The surface this binder covers, on a GNAT family acetyltransferase from Bacteroidales, is part helix and part strand. The helices offer mostly aromatic and methionine side chains, while the strands mix charged, polar and hydrophobic ones.

The target sequence is: MYPIKLQKTGMLTIQKVTVADCELINKMAGEVFPATYKEILSPEQLDYMMDWMYAPENIRKQMEEEGHVYFIAYKEGKPCGYVSVQQQEKDIFHLQKIYVLPHFQGSHCGSFLFKEAIKYIKEIHPEPCLMELNVNRNNKALQFYQHMGMRKLREGDFPIGNGYYMNDYIMGLDI

The starting design, a 76-residue minibinder, is: DREFERILERLYRRHGGNALRIYYYFTQENSRALDRARRRSERDYYRLLNYLFDAFMRFMERRGMSKRQFIRSLFN

Structure prediction before any mutation:
């Protein structure tokens, strides 16, 4: 039978990550993670956290040992962003990461990644469930999540040492 | 404090050792005290929050999670 072909306009595609893609995720994260947290973390802390979260062997461990599933989106064949999800309870999934590379801003890549994460969750978990994420209260992405239908479930203030805090919303969407 | 330990044991069983969810609900269990402290000042709020966090971390450390591991999990 003919394969499904539908990406002529907008040309967004998505691919589930395998261990062969961990280097690509690391490279993409290098463009987004430091910029996201530079006002909260020192350069040394940024390097440490980049390694802990995004070194290729640590991405592999997340996928193989901690139940994280990653996807990379491509716009016209070029990597444009990534998303990851993790099941945390029987009926709760966490959208752990969702990032669009800076030079793809203003594209539909972010909403595409968000919708594909939901699609994947529904494929592996057909029963109703909750998709959650954490977002800093001052992050511009908050408006994006609300536009996508997420609601604030609760606020969280998390000590991170030396008198500093993460001040987050926990957002949720029933799917 | 024995009341905090009871709350944390219940939350630990309910949430399968998920540290973020346990912390989240632990602060929610104490939300009235946190609200009263915040009405007095931001300083009083964070003083109480740190007190709750220390109790939470002592509980979790006995179960194999370090403060460093918990803090790392807050970042995307």

Every structure and every verdict on binding here comes from computation, not measurement. Each candidate is built from the reference, the best design so far, and compared with it. Mutations always refer to the binder.

Versus the starting reference, R21K+S73Y+L74F is predicted to bind about equally well. The binder's Lys21 keeps the arginine's salt bridge to target Glu89 but loses the one to Glu132. Its Tyr73 newly reaches target Gln88, His94 and Gln96, and its Phe74 extends beyond target Phe158 to Asn134, Met166 and Asp168. Gains and losses may cancel, and the reference stays.

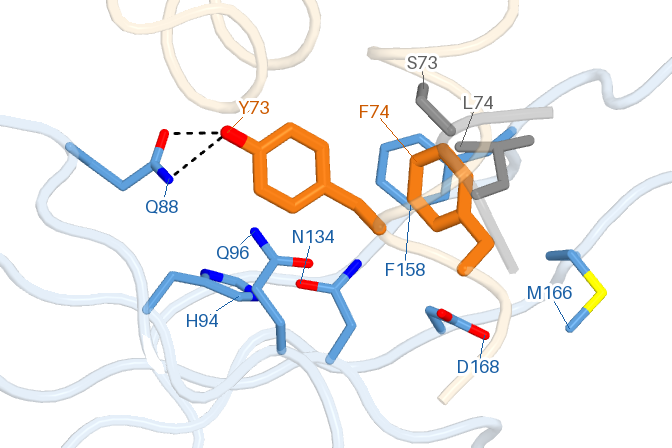
L74F and S73Y near target Gln88, His94, Gln96 and Phe158, with old side chains gray, new ones orange and target residues blue. Dashes in these pictures mark polar contacts in a single prediction; the text follows the consensus of the predictions, so the two can differ.

The H15R variant is expected to keep roughly the affinity of the reference. A hydrogen bond to target Glu89 becomes a salt bridge, but charge pairs exposed to water often add little, and this one is not adopted.

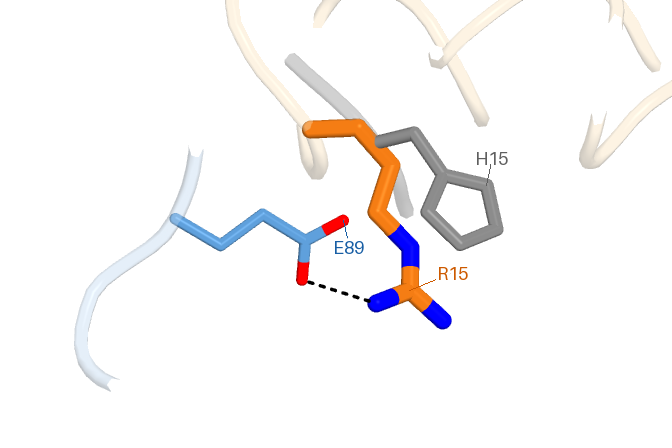
H15R beside target Glu89.

The binder is altered by N18L+L20I+Y46T+F75D, and its predicted grip loosens. Its Phe75 had nestled among target Phe33, Tyr37, Leu41, Met49, Met53 and Met166, whereas Asp75 pairs with target Lys97 and hydrogen-bonds to Tyr54 and Tyr99. The binder's Ile20 and Thr46 leave target Phe158 and Tyr165, respectively. The whole binder sits differently, so no single mutation can be blamed.

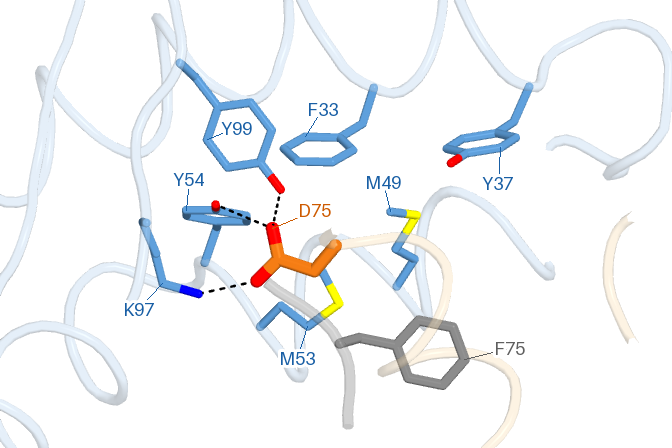
F75D among target Phe33, Tyr37, Met49, Met53, Tyr54, Lys97 and Tyr99.

The Y45H variant loses affinity in the model. The binder's Tyr45 lies against target Asp157 and hydrogen-bonds to it, while histidine only grazes it. The shorter side chain probably lacks the reach.

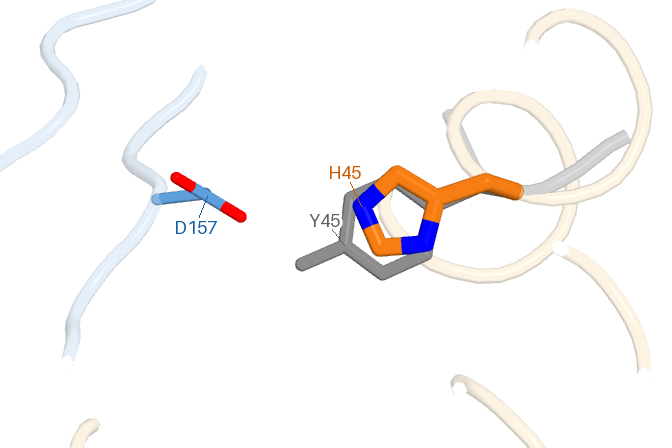
Y45H beside target Asp157.

The predicted affinity of R21K+Y46F+L49F+N50H, set against the reference, comes out far behind. No reliable binding arrangement emerges, so only the old contacts can guide us. The binder's Tyr46, Leu49 and Asn50 all meet target Tyr165, and removing a hydroxyl while enlarging two neighbors may spoil that fit.

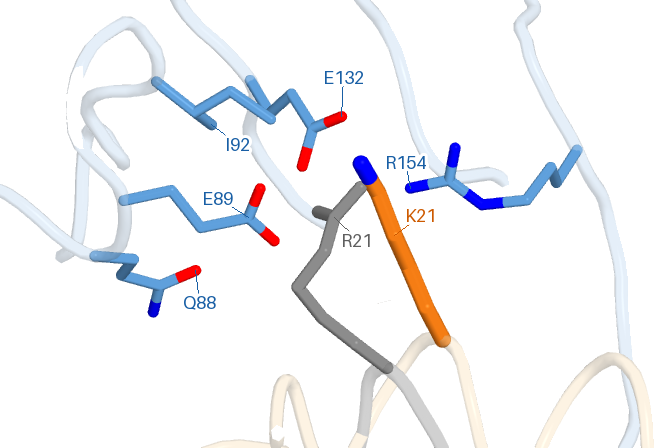
R21K with target Gln88, Glu89, Ile92, Glu132 and Arg154.

Versus the reference, L49E+F53L+F70L is predicted to bind far worse, again without a dependable placement. The binder's Leu49 rests against target Asp157, Pro159 and Tyr165, so glutamate would bring like charges together. Shrinking its Phe53 and Phe70 could also uncover target Pro159 and Phe158.

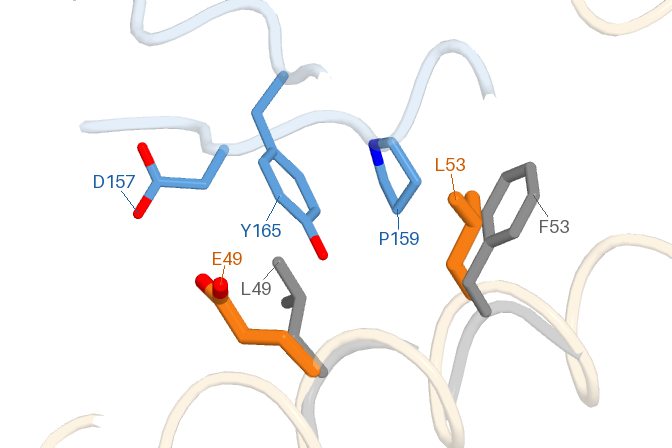
L49E and F53L, overlaid on the reference pose, near target Asp157, Pro159 and Tyr165.

The Y23K+F70L+R72F+L74Y variant is expected to lose much of its affinity, and its position on the target is uncertain. In the reference, the binder's Tyr23, Phe70 and Leu74 gather around target Phe158, and its Arg72 lies on target Trp52. Changing so much of the cradle around one ring plausibly dismantles it.

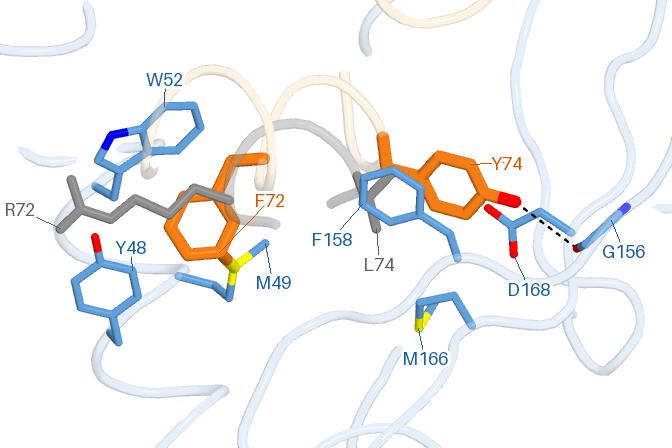
L74Y and R72F near target Tyr48, Trp52, Phe158 and Met166.

The binder is altered by Q69E, which tightens its predicted grip. Neither glutamine nor glutamate makes a lasting contact with the target here, so the contacts do not explain the gain. This candidate becomes the reference.

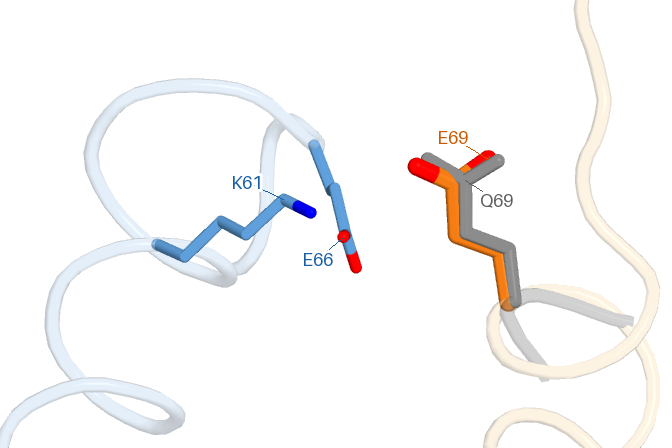
Q69E near target Lys61 and Glu66, with the old binder overlaid on the new pose.

The Y23F+Y46I+E69S+F75H variant suffers a large loss of computed affinity. Without their hydroxyls, binder positions 23 and 46 give up hydrogen bonds to the target's Asp157 backbone and to its Asn167. The binder's His75 retains only target Met49 and Met166 from the phenylalanine's pocket, and the helpful Glu69 is gone too. Any of these could contribute.

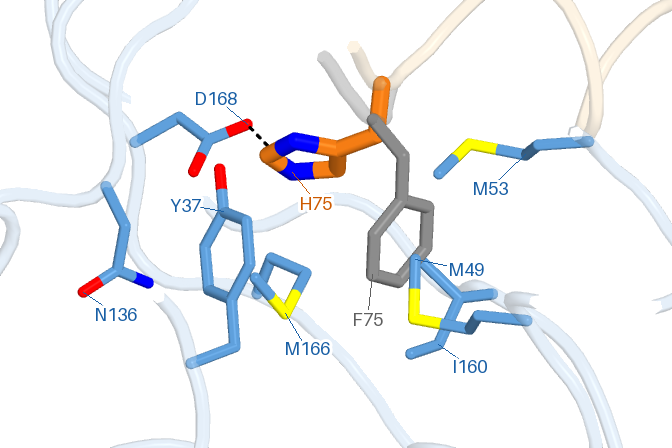
F75H with target Tyr37, Met49, Met53, Ile160 and Met166.

The predicted affinity of L74Q comes out behind the reference. Glutamine still touches target Phe158 and adds a hydrogen bond to the backbone of target Pro159. That bond may not repay the cost of taking an amide out of water and setting it where leucine suited the aromatic ring.

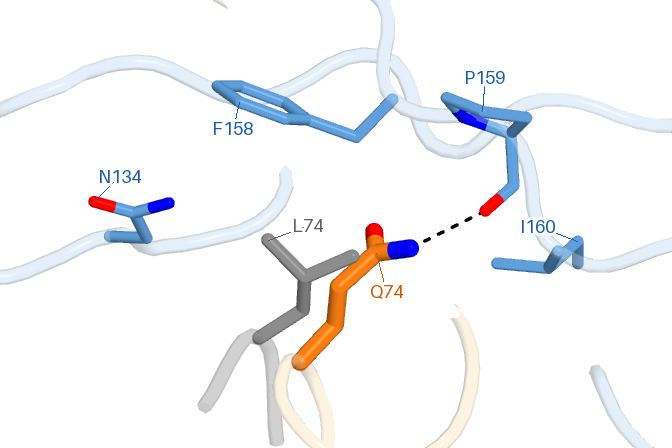
L74Q with target Asn134, Phe158, Pro159 and Ile160.

Versus the reference, N50W is modelled to bind far worse. The binder's Asn50 hydrogen-bonds to target Tyr165, whereas tryptophan merely brushes that residue and Pro159. The site seems to suit a compact polar group better than a large ring.

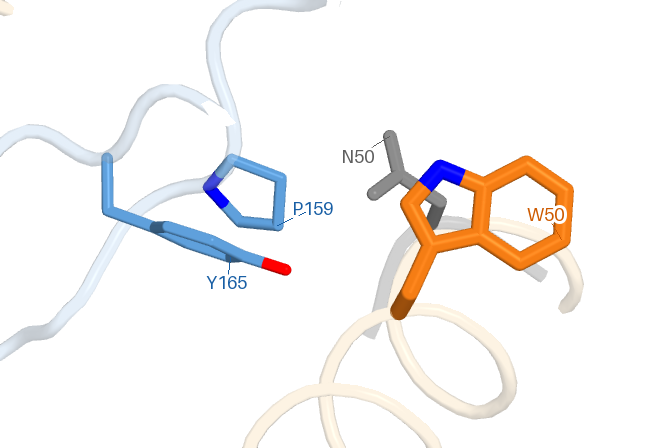
N50W near target Pro159 and Tyr165.

The N18H variant is expected to lose affinity. In the current reference, the binder's loop residue Asn18 hydrogen-bonds to target Glu89. Histidine only skims target Gln86 and Gln88, so the missing bond is a likely cause.

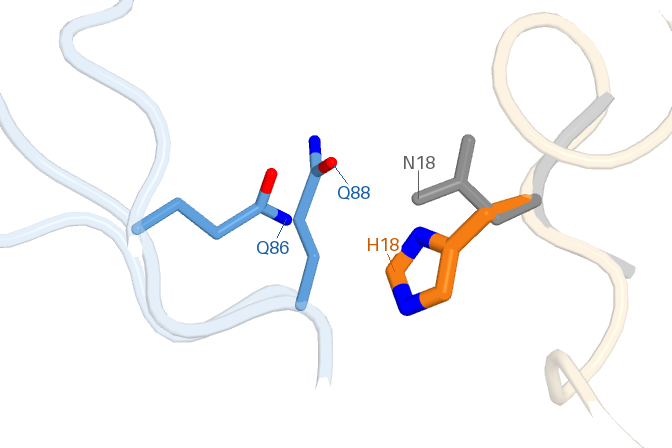
N18H near target Gln86 and Gln88, with the old binder overlaid on the new pose.

The binder is altered by R21I+R68M+R72Y, and its predicted grip is greatly loosened, leaving no trustworthy placement. Its Arg21 had formed salt bridges with target Glu89 and Glu132, and its Arg72 with target Glu66, while its Arg68 and Arg72 both leaned on target Trp52. Removing these charges together may cost too much, though their shares cannot be separated.

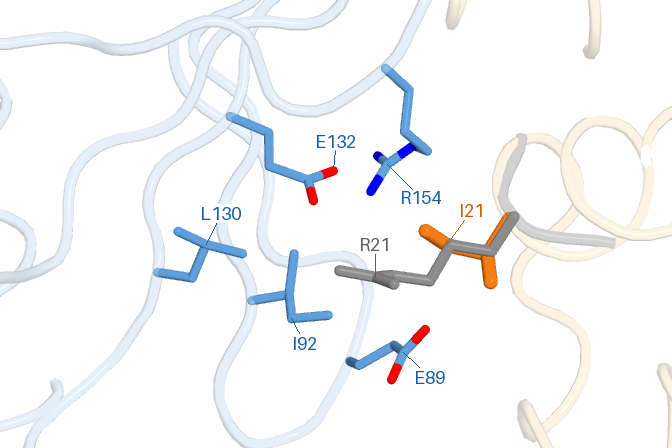
R21I, overlaid on the reference pose, near target Glu89, Ile92, Glu132 and Arg154.

The Y23V+I71W+R72M variant loses a great deal of affinity in the model. The binder's Trp71 reaches beyond target Ile160 to Leu41 and Gln45, and its Met72 lies against target Tyr48, Met49 and Trp52. However, the salt bridge to target Glu66 disappears, as does the binder's Tyr23 hydrogen bond to the target Asp157 backbone. The added hydrophobic contact apparently does not compensate.

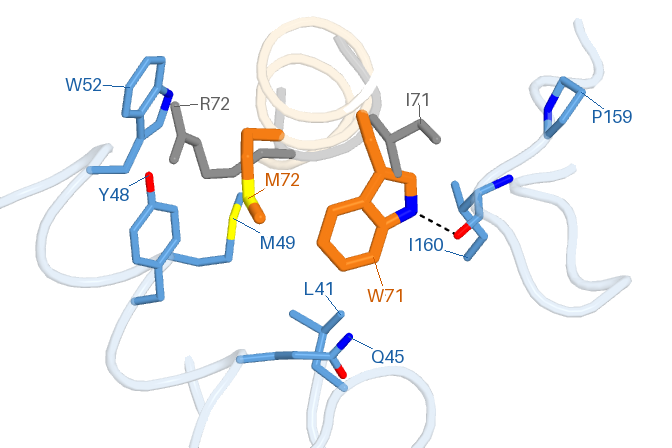
R72M and I71W near target Leu41, Tyr48, Trp52 and Ile160, with the old binder overlaid on the new pose.

The predicted affinity of Y24H+N50D+S73N comes out ahead of the reference. The binder's His24 stays against target Arg154, its Asp50 keeps the hydrogen bond to target Tyr165 while settling closer, and its Asn73 meets target Gln96 more fully than serine did. These modest refinements may add up, and all three pass into the new reference.

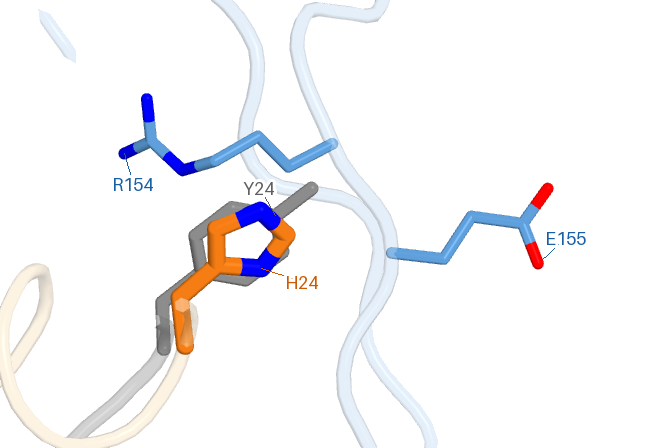
Y24H beside target Arg154 and Glu155.

Versus the reference, F4L+R21Q+M57I is predicted to bind worse. The binder's Gln21 gives up the salt bridges to target Glu89 and Glu132 and forms nothing firm in return. Binder positions 4 and 57 have no lasting target contact, so any effect from them is probably indirect.

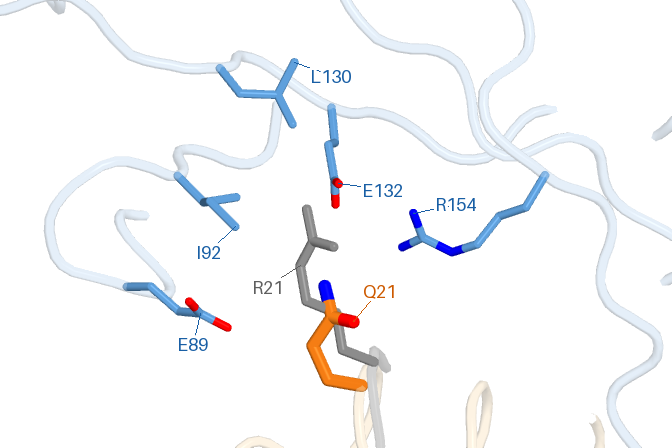
R21Q with target Glu89, Ile92, Glu132 and Arg154.

The R21Q+Y25D+L48V+M57I variant is expected to gain affinity. This time the binder's Gln21 hydrogen-bonds to target Arg154, where arginine had brought a like charge close. The other mutated positions stay clear of the target. Since R21Q and M57I also appear in the previous candidate, the difference lies in keeping binder Phe4, adding Y25D+L48V, or both, perhaps through how the helices settle. All four mutations enter the reference.

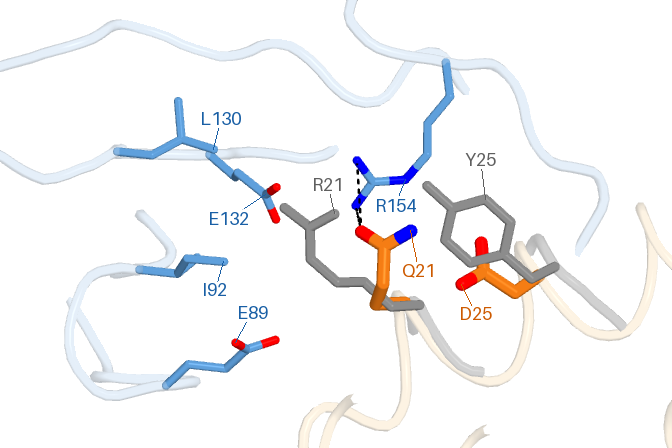
R21Q and Y25D near target Glu89, Ile92, Glu132 and Arg154.

The binder is altered by H24Y+Y46N+I71V, which greatly loosens its predicted grip. Its Tyr24 still meets target Arg154, and its Val71 still meets target Trp52 and Ile160. The clearest loss is at binder position 46, where asparagine touches target Tyr165 but lacks the tyrosine's hydrogen bond to target Asn167. That is a suspect rather than an isolated cause, and the reference stays.

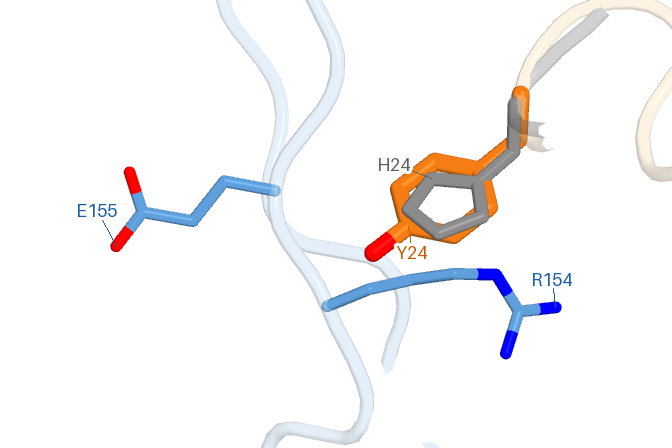
H24Y beside target Arg154 and Glu155.

The best design therefore carries R21Q+Y24H+Y25D+L48V+N50D+M57I+Q69E+S73N. It is predicted to bind far better than the start, with a confidently modelled interface.

Its sequence is: DREFERILERLYRRHGGNALQIYHDFTQENSRALDRARRRSERDYYRVLDYLFDAFIRFMERRGMSKREFIRNLFN

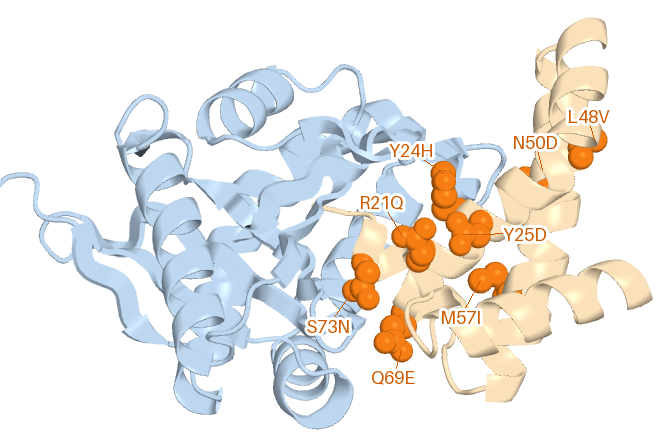
The final complex, with the target pale blue, the binder pale orange and side chains that differ from the start as orange spheres.

The predictions favor a binder that keeps two hydrophobic anchors. Its Phe75 fills the pocket around target Phe33, Tyr37, Met49 and Met53, and its Leu20, Tyr23, Phe70 and Leu74 surround target Phe158. Nearby, the binder's Leu49 and Phe53 cover target Pro159, and its Ile71 covers target Ile160. Much of this evidence comes from combined mutations, so it describes patches better than single residues.

Around those anchors, the predictions favor polar groups of the right reach. These are binder tyrosines at 23 and 45 for target Asp157 and at 46 for target Asn167, asparagine at 18 for target Glu89, and a small hydrogen-bonding residue at 50 for target Tyr165. The binder's Arg68 and Arg72 lie over target Trp52, with Arg72 also pairing with target Glu66. Glutamate is favored at binder position 69 for reasons the contacts leave open, while glutamine at 21 does well only in some company. The changes to avoid are polar substitutions at binder positions 74 and 75, bulk at 50, shortening the hydrogen-bonding tyrosines, and removing several interface arginines at once.